Mutating a minibinder against a winged helix DNA-binding domain-containing protein

The surface that the binder covered on its target, a winged helix DNA-binding domain-containing protein, was formed mainly by helices near the two ends of the target chain. Leucine, valine and alanine side chains made a nonpolar patch there, accompanied by charged and polar groups. All structures and binding effects described here were predicted by computation, and none was measured.

Target sequence: MDELLLSKIRLAIVAELLASQWASFSELQKSVGTTNGNLSAHLGKLVEHAYVEEEKSFVDRRPHSRYRLTPLGRERMIAHVRSLQMLLEKEPQP

Starting binder sequence: MSKEEIKKEIKEMIKILEEVKEFYKGRNEQVAVLVQALINILKKMLKFIDEVPDDEDVIEALEKHFGKEGLAIMLKIIDKLFEVYRRKKQ

Predicted complex (target, then binder):
């Protein structure tokens, strides 16, 4: 199991980015539904480990950050899903 | 495929994914979180499709906007989730 993706918040972030070219901080906040500080901390970990790419800019003279999944992040997510599926298939079927 | 046919298929996937999410709540929260995120992406796709001009290829527009590889991976994950769910539900 991927340790970064064991966090519900980080799993939600990476899954949201699977089919997004770019997502803004505010878009991720709405989708994931956590505090700004908590979201920022989790995104920071994903960027630090190169699962997610951050691009900083300004929109209407306000700071603006957007995020996308890297090829590594995509590969790690696929591997994590495979691990989840293997665990599910081993569960008893009463 | 027409715009309406594609939207109908996406809505059907969302409907089944909502069932999958409810099934895994309390059983496997990691899967439930993954399924909710997939539902969110599909809903974004529905909104995007409404903005695609009627004279444009909707599949091409989706691939250009969301990324062809990302869409393929998402659909493959959804397929596997449906396969496992159907077996567990039996």
């Amino acid at each position: 199991m991927d340790e970064l993706l064991l966090s519900k918040i980080r799993l939600a972030i990476v899954a949201e980015l699977l089919a997004s070219q770019w997502a803004s901080f505010s878009e991720l906040q709405k989708s994931v539904g956590t505090t700004n500080g908590n979201l920022s901390a989790h995104l920071g970990k994903l960027v630090e480990h190169a699962y997610v790419e951050e691009e900083k800019s300004f929109v209407d003279r306000r700071p603006h950050s957007r995020y996308r999944l890297t090829p590594l992040g995509r590969e790690r997510m696929i591997a994590h899903v495979r691990s989840l599926q293997m665990l599910l298939e081993k569960e008893p079927q009463p | 495929m027409s715009k309406e046919e594609i939207k109908k298929e996406i809505k059907e996937m969302i409907k089944i994914l909502e069932e999958v999410k409810e099934f895994y709540k309390g059983r496997n929260e990691q899967v439930a979180v993954l399924v909710q995120a997939l539902i969110n992406i599909l809903k974004k796709m529905l909104k995007f499709i409404d903005e695609v001009p009627d004279d444009e290829d909707v599949i091409e527009a989706l691939e250009k906007h969301f990324g062809k590889e990302g869409l393929a991976i998402m659909l493959k994950i959804i397929d596997k989730l449906f396969e496992v769910y159907r077996r567990k539900k039996q």

The binder had 90 residues in four helices. Its helix 2 lay against target L11, A12, A15 and E16, while helix 4 ran along target I78, V81, Q85 and L88. Each mutant was made from, and compared with, the best design so far, called the template.

The first mutant combined K64F and G70V, and computed binding went down sharply. Binder K64 in helix 3 had made no lasting contact, while G70 in helix 4 had grazed target L18 and A19. The mutant could not be placed reliably on the target. Valine may have needed room that glycine did not, although neither mutation was tested alone.

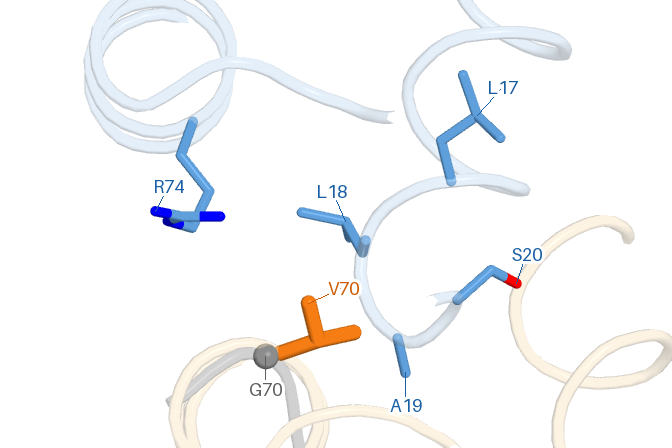
G70V overlaid on the template's pose near target L18 and A19, with the old side chain gray, the new one orange and target residues blue. Only one of the repeated predictions is pictured each time, with dashes for its possible hydrogen bonds; the text follows the consensus of the predictions, so the two can differ.

N28Q with K88L was predicted to stabilize the complex. In the loop before helix 2, glutamine rested against target L88 as asparagine had. In helix 4, binder residue 88 exchanged hydrogen bonds to the backbone of target L88 and E91 for nonpolar contact with target P92, a ring well suited to leucine. Binder I41 also gained contact with target A19. The credit could not be divided, and both mutations entered the template.

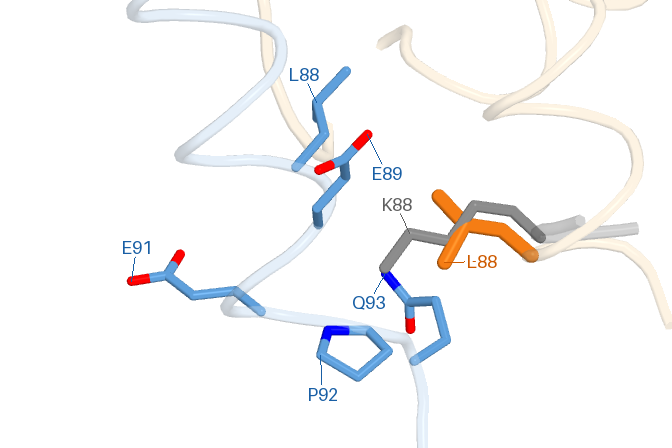
Binder K88L beside target L88, E91 and P92.

A mutant carrying F66Y and I77V was predicted to bind far more weakly. Binder F66 in helix 3 had lain against target A19, and I77 in helix 4 against target V81. Adding a hydroxyl to one and shortening the other could have disturbed either nonpolar contact, but no dependable model emerged to show which.

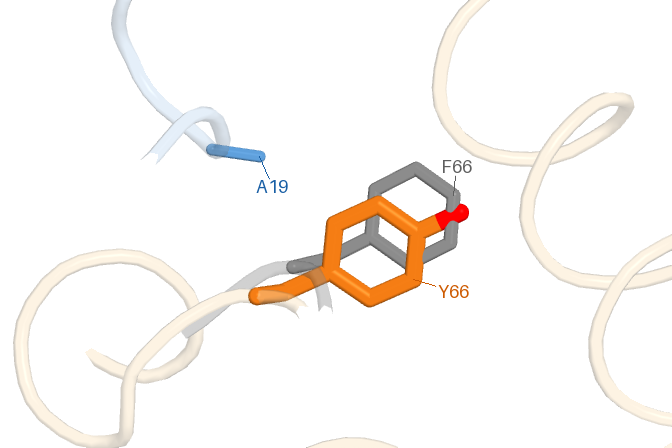
F66Y in the double mutant, next to target A19.

F66Y alone was computed to be strongly unfavorable, so it was sufficient to cause a loss like that of the pair. The binding geometry again became uncertain. Tyrosine differs from phenylalanine only by a hydroxyl, which suggested that the site at target A19 lacked either space or a hydrogen-bond partner for it.

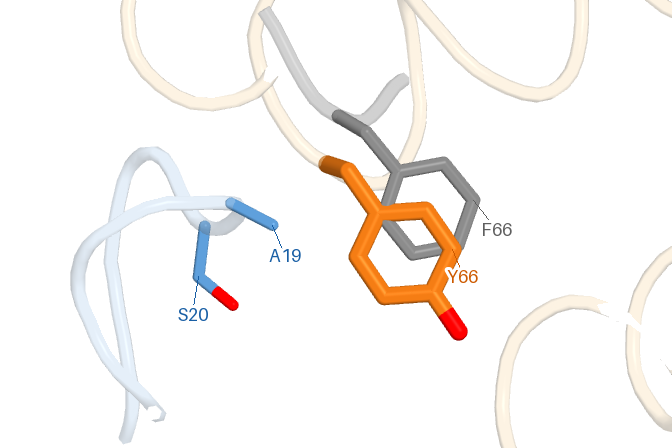
F66Y near target A19 and S20.

With L34K, computed binding fell steeply. Binder L34 in helix 2 had lightly touched target L11, A15, M77 and V81, all nonpolar. The mutant had no well-defined place on the target, probably because burying lysine there would strip water from its charge without supplying a partner.

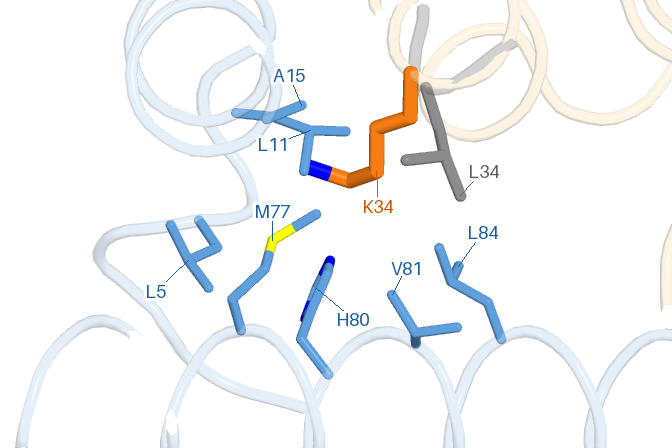
L34K superimposed on the template's pose among target L11, A15, M77 and V81.

The binder mutation L88W was predicted to destabilize the complex severely. Leucine had nestled against target P92, whereas tryptophan yielded no reliable arrangement. Since both lysine and leucine had been accommodated, the large, rigid ring may have been the obstacle.

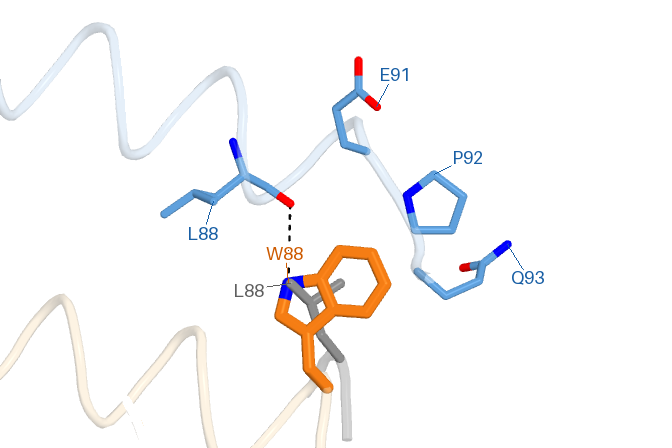
Binder L88W near target E91, P92 and Q93.

Pairing K44L with K64S sent computed binding far down. Binder K44 in helix 2 had formed a salt bridge with target E16, and K64 had only brushed target Q21. Leucine cannot pair with a carboxylate, making the lost bridge a plausible cause, but the mutant's placement was uncertain and K64S could have contributed.

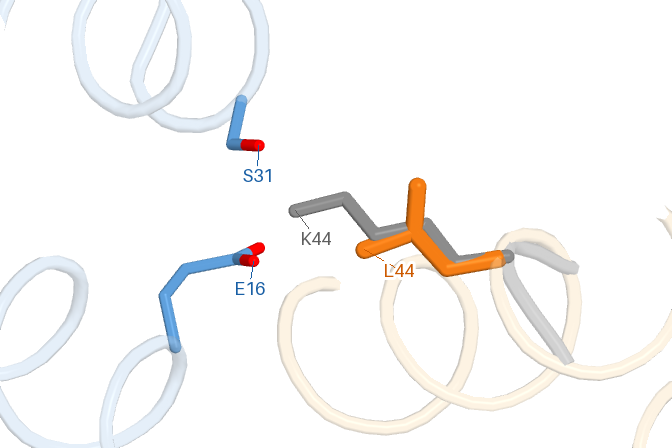
K44L laid onto the template's pose beside target E16 and S31.

The L71F mutant was predicted to bind more weakly. Leucine in helix 4 had just reached target A19, while phenylalanine made no persistent contact. Elsewhere, binder Q30 lost its hydrogen bond to the backbone of target L5, suggesting that the larger ring had shifted how the binder sat.

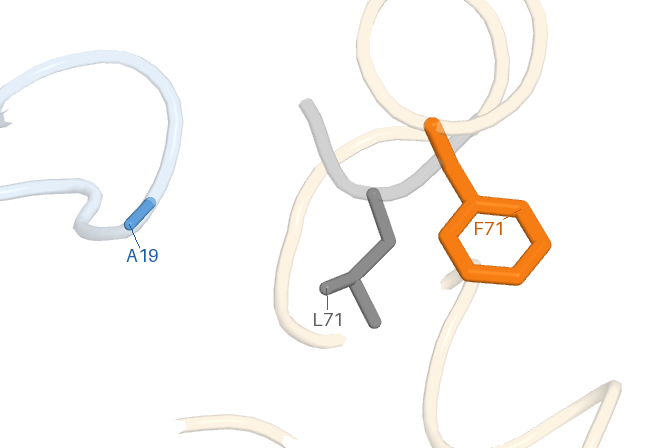
L71F and target A19.

Together, V31R and H65N were computed to be highly unfavorable. Binder V31 in helix 2 had pressed against target L88, and H65 in helix 3 had skimmed target Q21. No trustworthy complex emerged. A long, charged arginine would probably suit the target leucine poorly, although its effect was not separated from that of H65N.

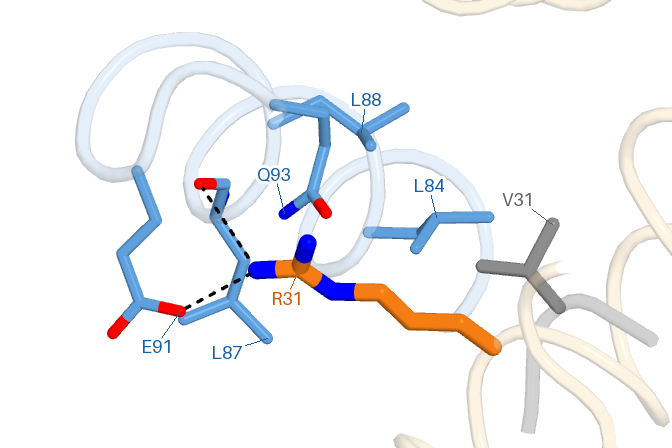
V31R near target L84, L87 and L88.

A37I lowered computed binding greatly. The methyl group of binder A37 in helix 2 had fitted against target A15 and E16, and with isoleucine the binder's position became unclear. Alanine lets helices approach closely, so a branched side chain probably held them apart.

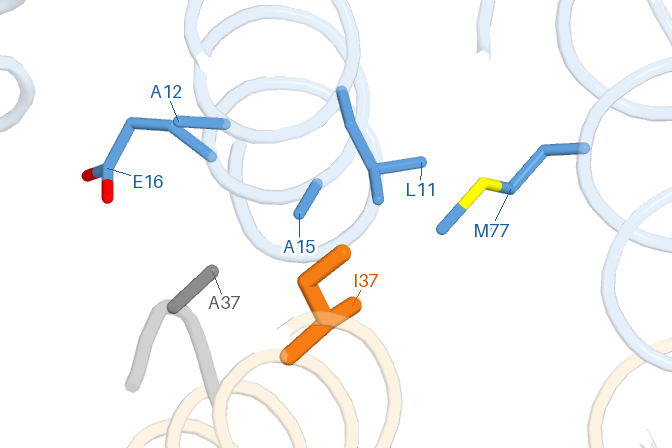
A37I facing target A12, A15 and E16.

On its own, I77V was predicted to destabilize the complex. Valine still met target V81, but binder Q30 lost contact with target L84, and binder I41 with target A19. The extra carbon of isoleucine apparently helped to seat other parts of the interface as well.

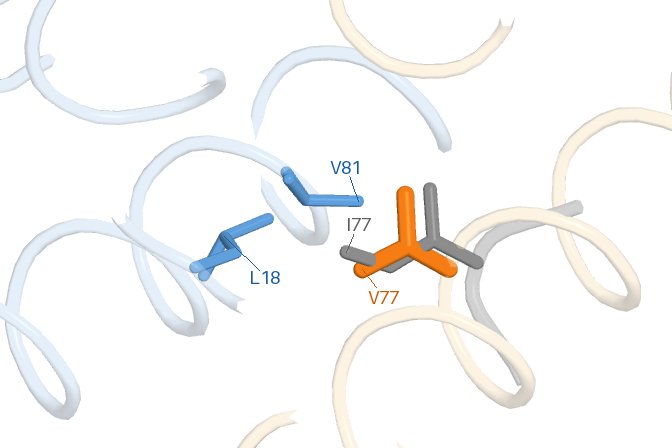
I77V with target L18 and V81.

For E69W, the prediction was much weaker binding. Binder E69 in helix 4 had formed a salt bridge with target R74 in the template, and the mutant could not be positioned with confidence. Loss of the negative charge, the added bulk, or both could have been responsible.

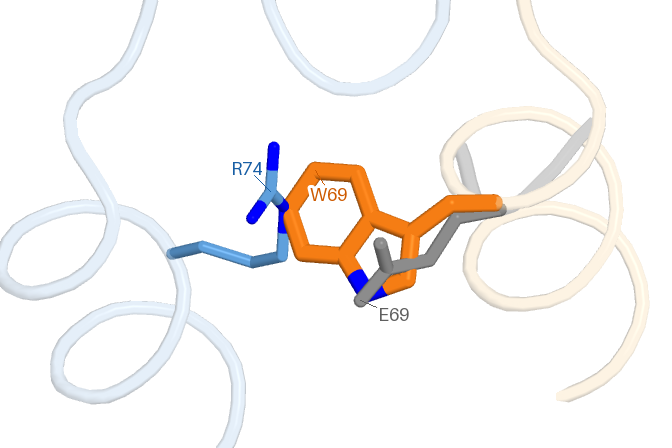
E69W overlaid on the template's pose beside target R74.

Computed binding dropped a long way when A37R was combined with I41L. Binder A37 had contacted target A15 and E16, and I41, a helical turn away, target E16 and A19. The mutant's binding geometry was unresolved. Crowding at position 37 would explain both this result and A37I, although I41L may have added to the loss.

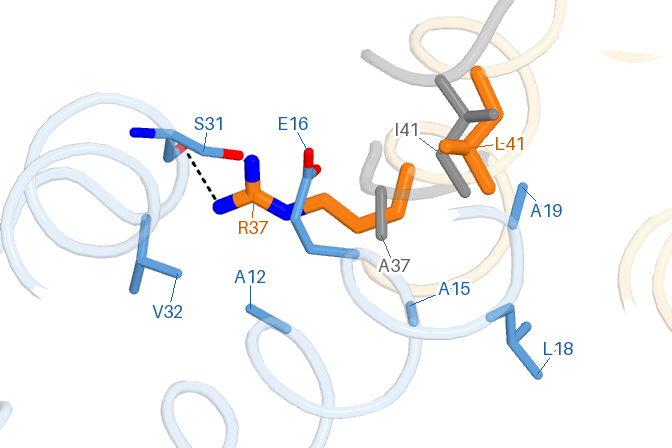
A37R and I41L near target A15, E16 and A19.

The mutant with Y24W and E51K was predicted to bind more tightly. Tryptophan in helix 1 leaned on target L88 as tyrosine had, while binder residue 51 in helix 2 made no regular target contact with either charge. A broader ring may have covered the leucine better, but the contacts did not settle which mutation helped. Both were carried forward.

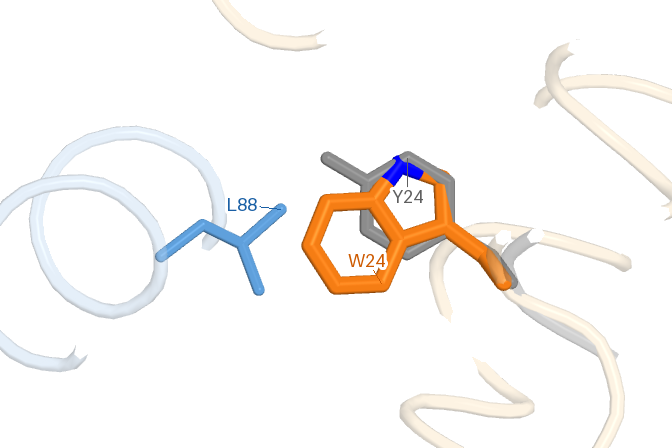
Y24W beside target L88.

K80G was computed to be favorable. Lysine in helix 4 had lain against target Q85 and formed a salt bridge with target E89, whereas glycine scarcely reached Q85. The contacts did not explain the gain, particularly as glycine usually makes a helix less stable. This mutant became the template.

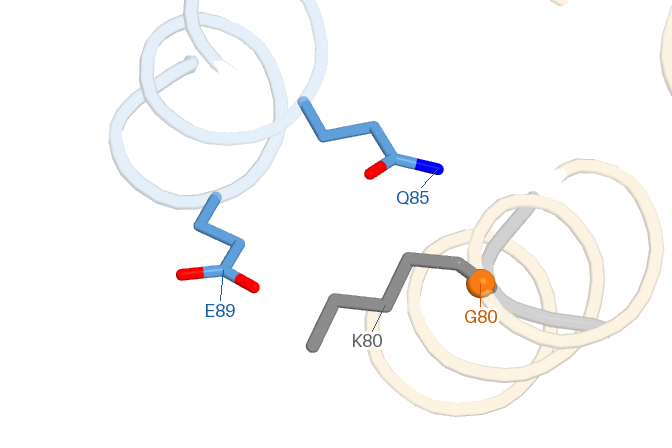
K80G near target Q85 and E89.

With V84I, computed binding went up. Valine in helix 4 had contacted target L88 and E89, and isoleucine kept both while extending to target Q85. The added carbon probably filled spare room against the target helix without changing the side chain's branched, nonpolar character. V84I joined the template.

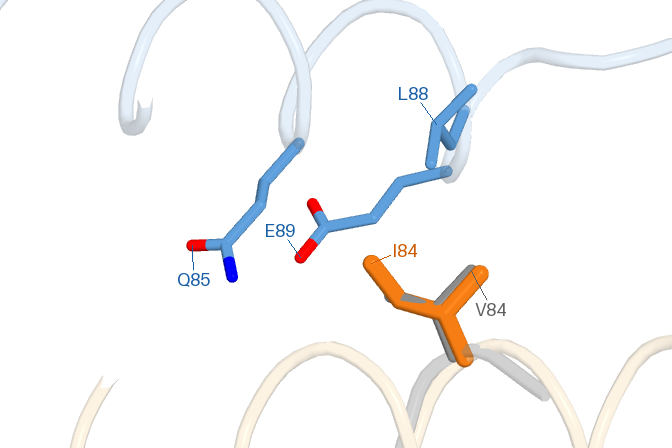
V84I against target Q85, L88 and E89.

D79A left computed binding essentially unchanged. Neither aspartate nor alanine at this helix 4 position engaged the target consistently, which probably explained the indifference to charge. The template kept D79.

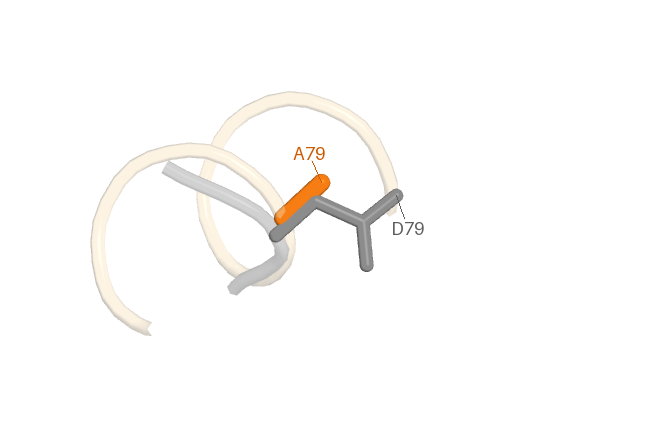
D79A, with no target residue close enough to be drawn.

I73D was computed to be roughly neutral. Isoleucine in helix 4 had rested on target R74 and I78, while aspartate retained the I78 contact and formed a salt bridge with R74. The charge pair may have just compensated for the lost nonpolar surface, and the mutation was not adopted.

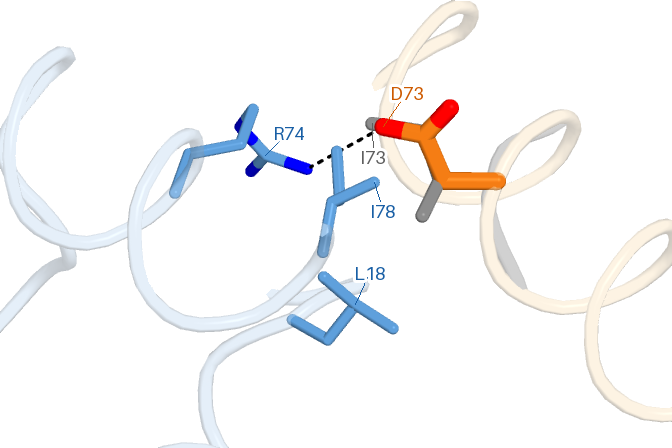
I73D beside target R74 and I78.

The mutant combining K64R and I73T was predicted to bind about as tightly as the template. Binder residue 64 kept a backbone hydrogen bond to target Q21, which either side chain evidently allowed. Threonine at binder position 73 retained contact with target I78 but lost it with target R74, again suggesting a tolerant site. Neither mutation was kept.

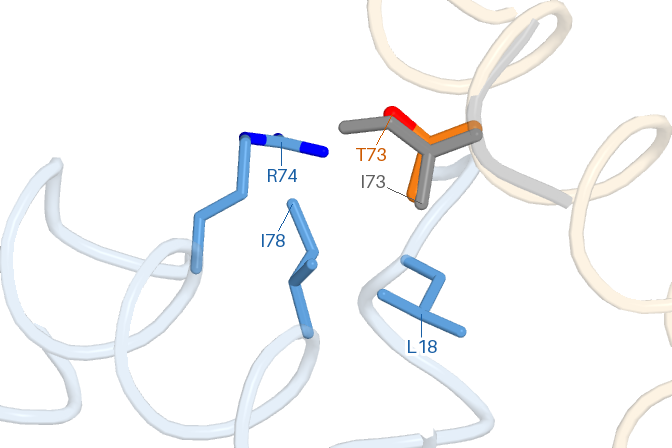
I73T near target R74 and I78.

The best design overall carried Y24W, N28Q, E51K, K80G, V84I and K88L. Its interface was modelled with confidence, and it was predicted to bind far more tightly than the starting binder.

Final binder sequence: MSKEEIKKEIKEMIKILEEVKEFWKGRQEQVAVLVQALINILKKMLKFIDKVPDDEDVIEALEKHFGKEGLAIMLKIIDGLFEIYRRLKQ

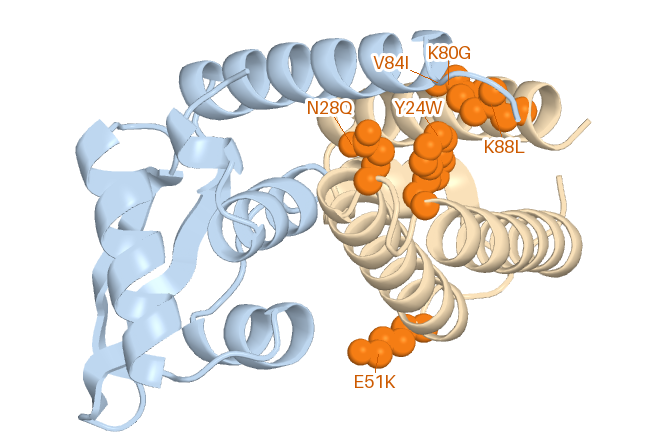
The whole final complex, with the target pale blue, the binder pale orange and side chains that differ from the start shown as orange spheres.

The predictions favored a closely fitted, nonpolar center on the binder: a small alanine at 37 against target A15 and E16, leucine at 34 and isoleucine at 77 against target V81, and phenylalanine at 66 against target A19. Around target L88, they favored binder V31, W24 and I84 together with Q28, although only the gain from I84 was isolated. Polar contacts accompanied this packing, from binder Q30 to target H80 and the backbone of target L5 and L6, and from binder N40 and K44 to target E16.

Binder positions 73 and 79 tolerated the changes tried, and position 80 did not need its salt bridge. The predictions disfavored charge at binder position 34, a hydroxyl on the ring at 66, a shorter side chain at 77, tryptophan in place of E69, and added bulk at 37, 71 or 88. On the less direct evidence of double mutants, they also favored keeping binder V31 nonpolar, K44 positive and G70 small.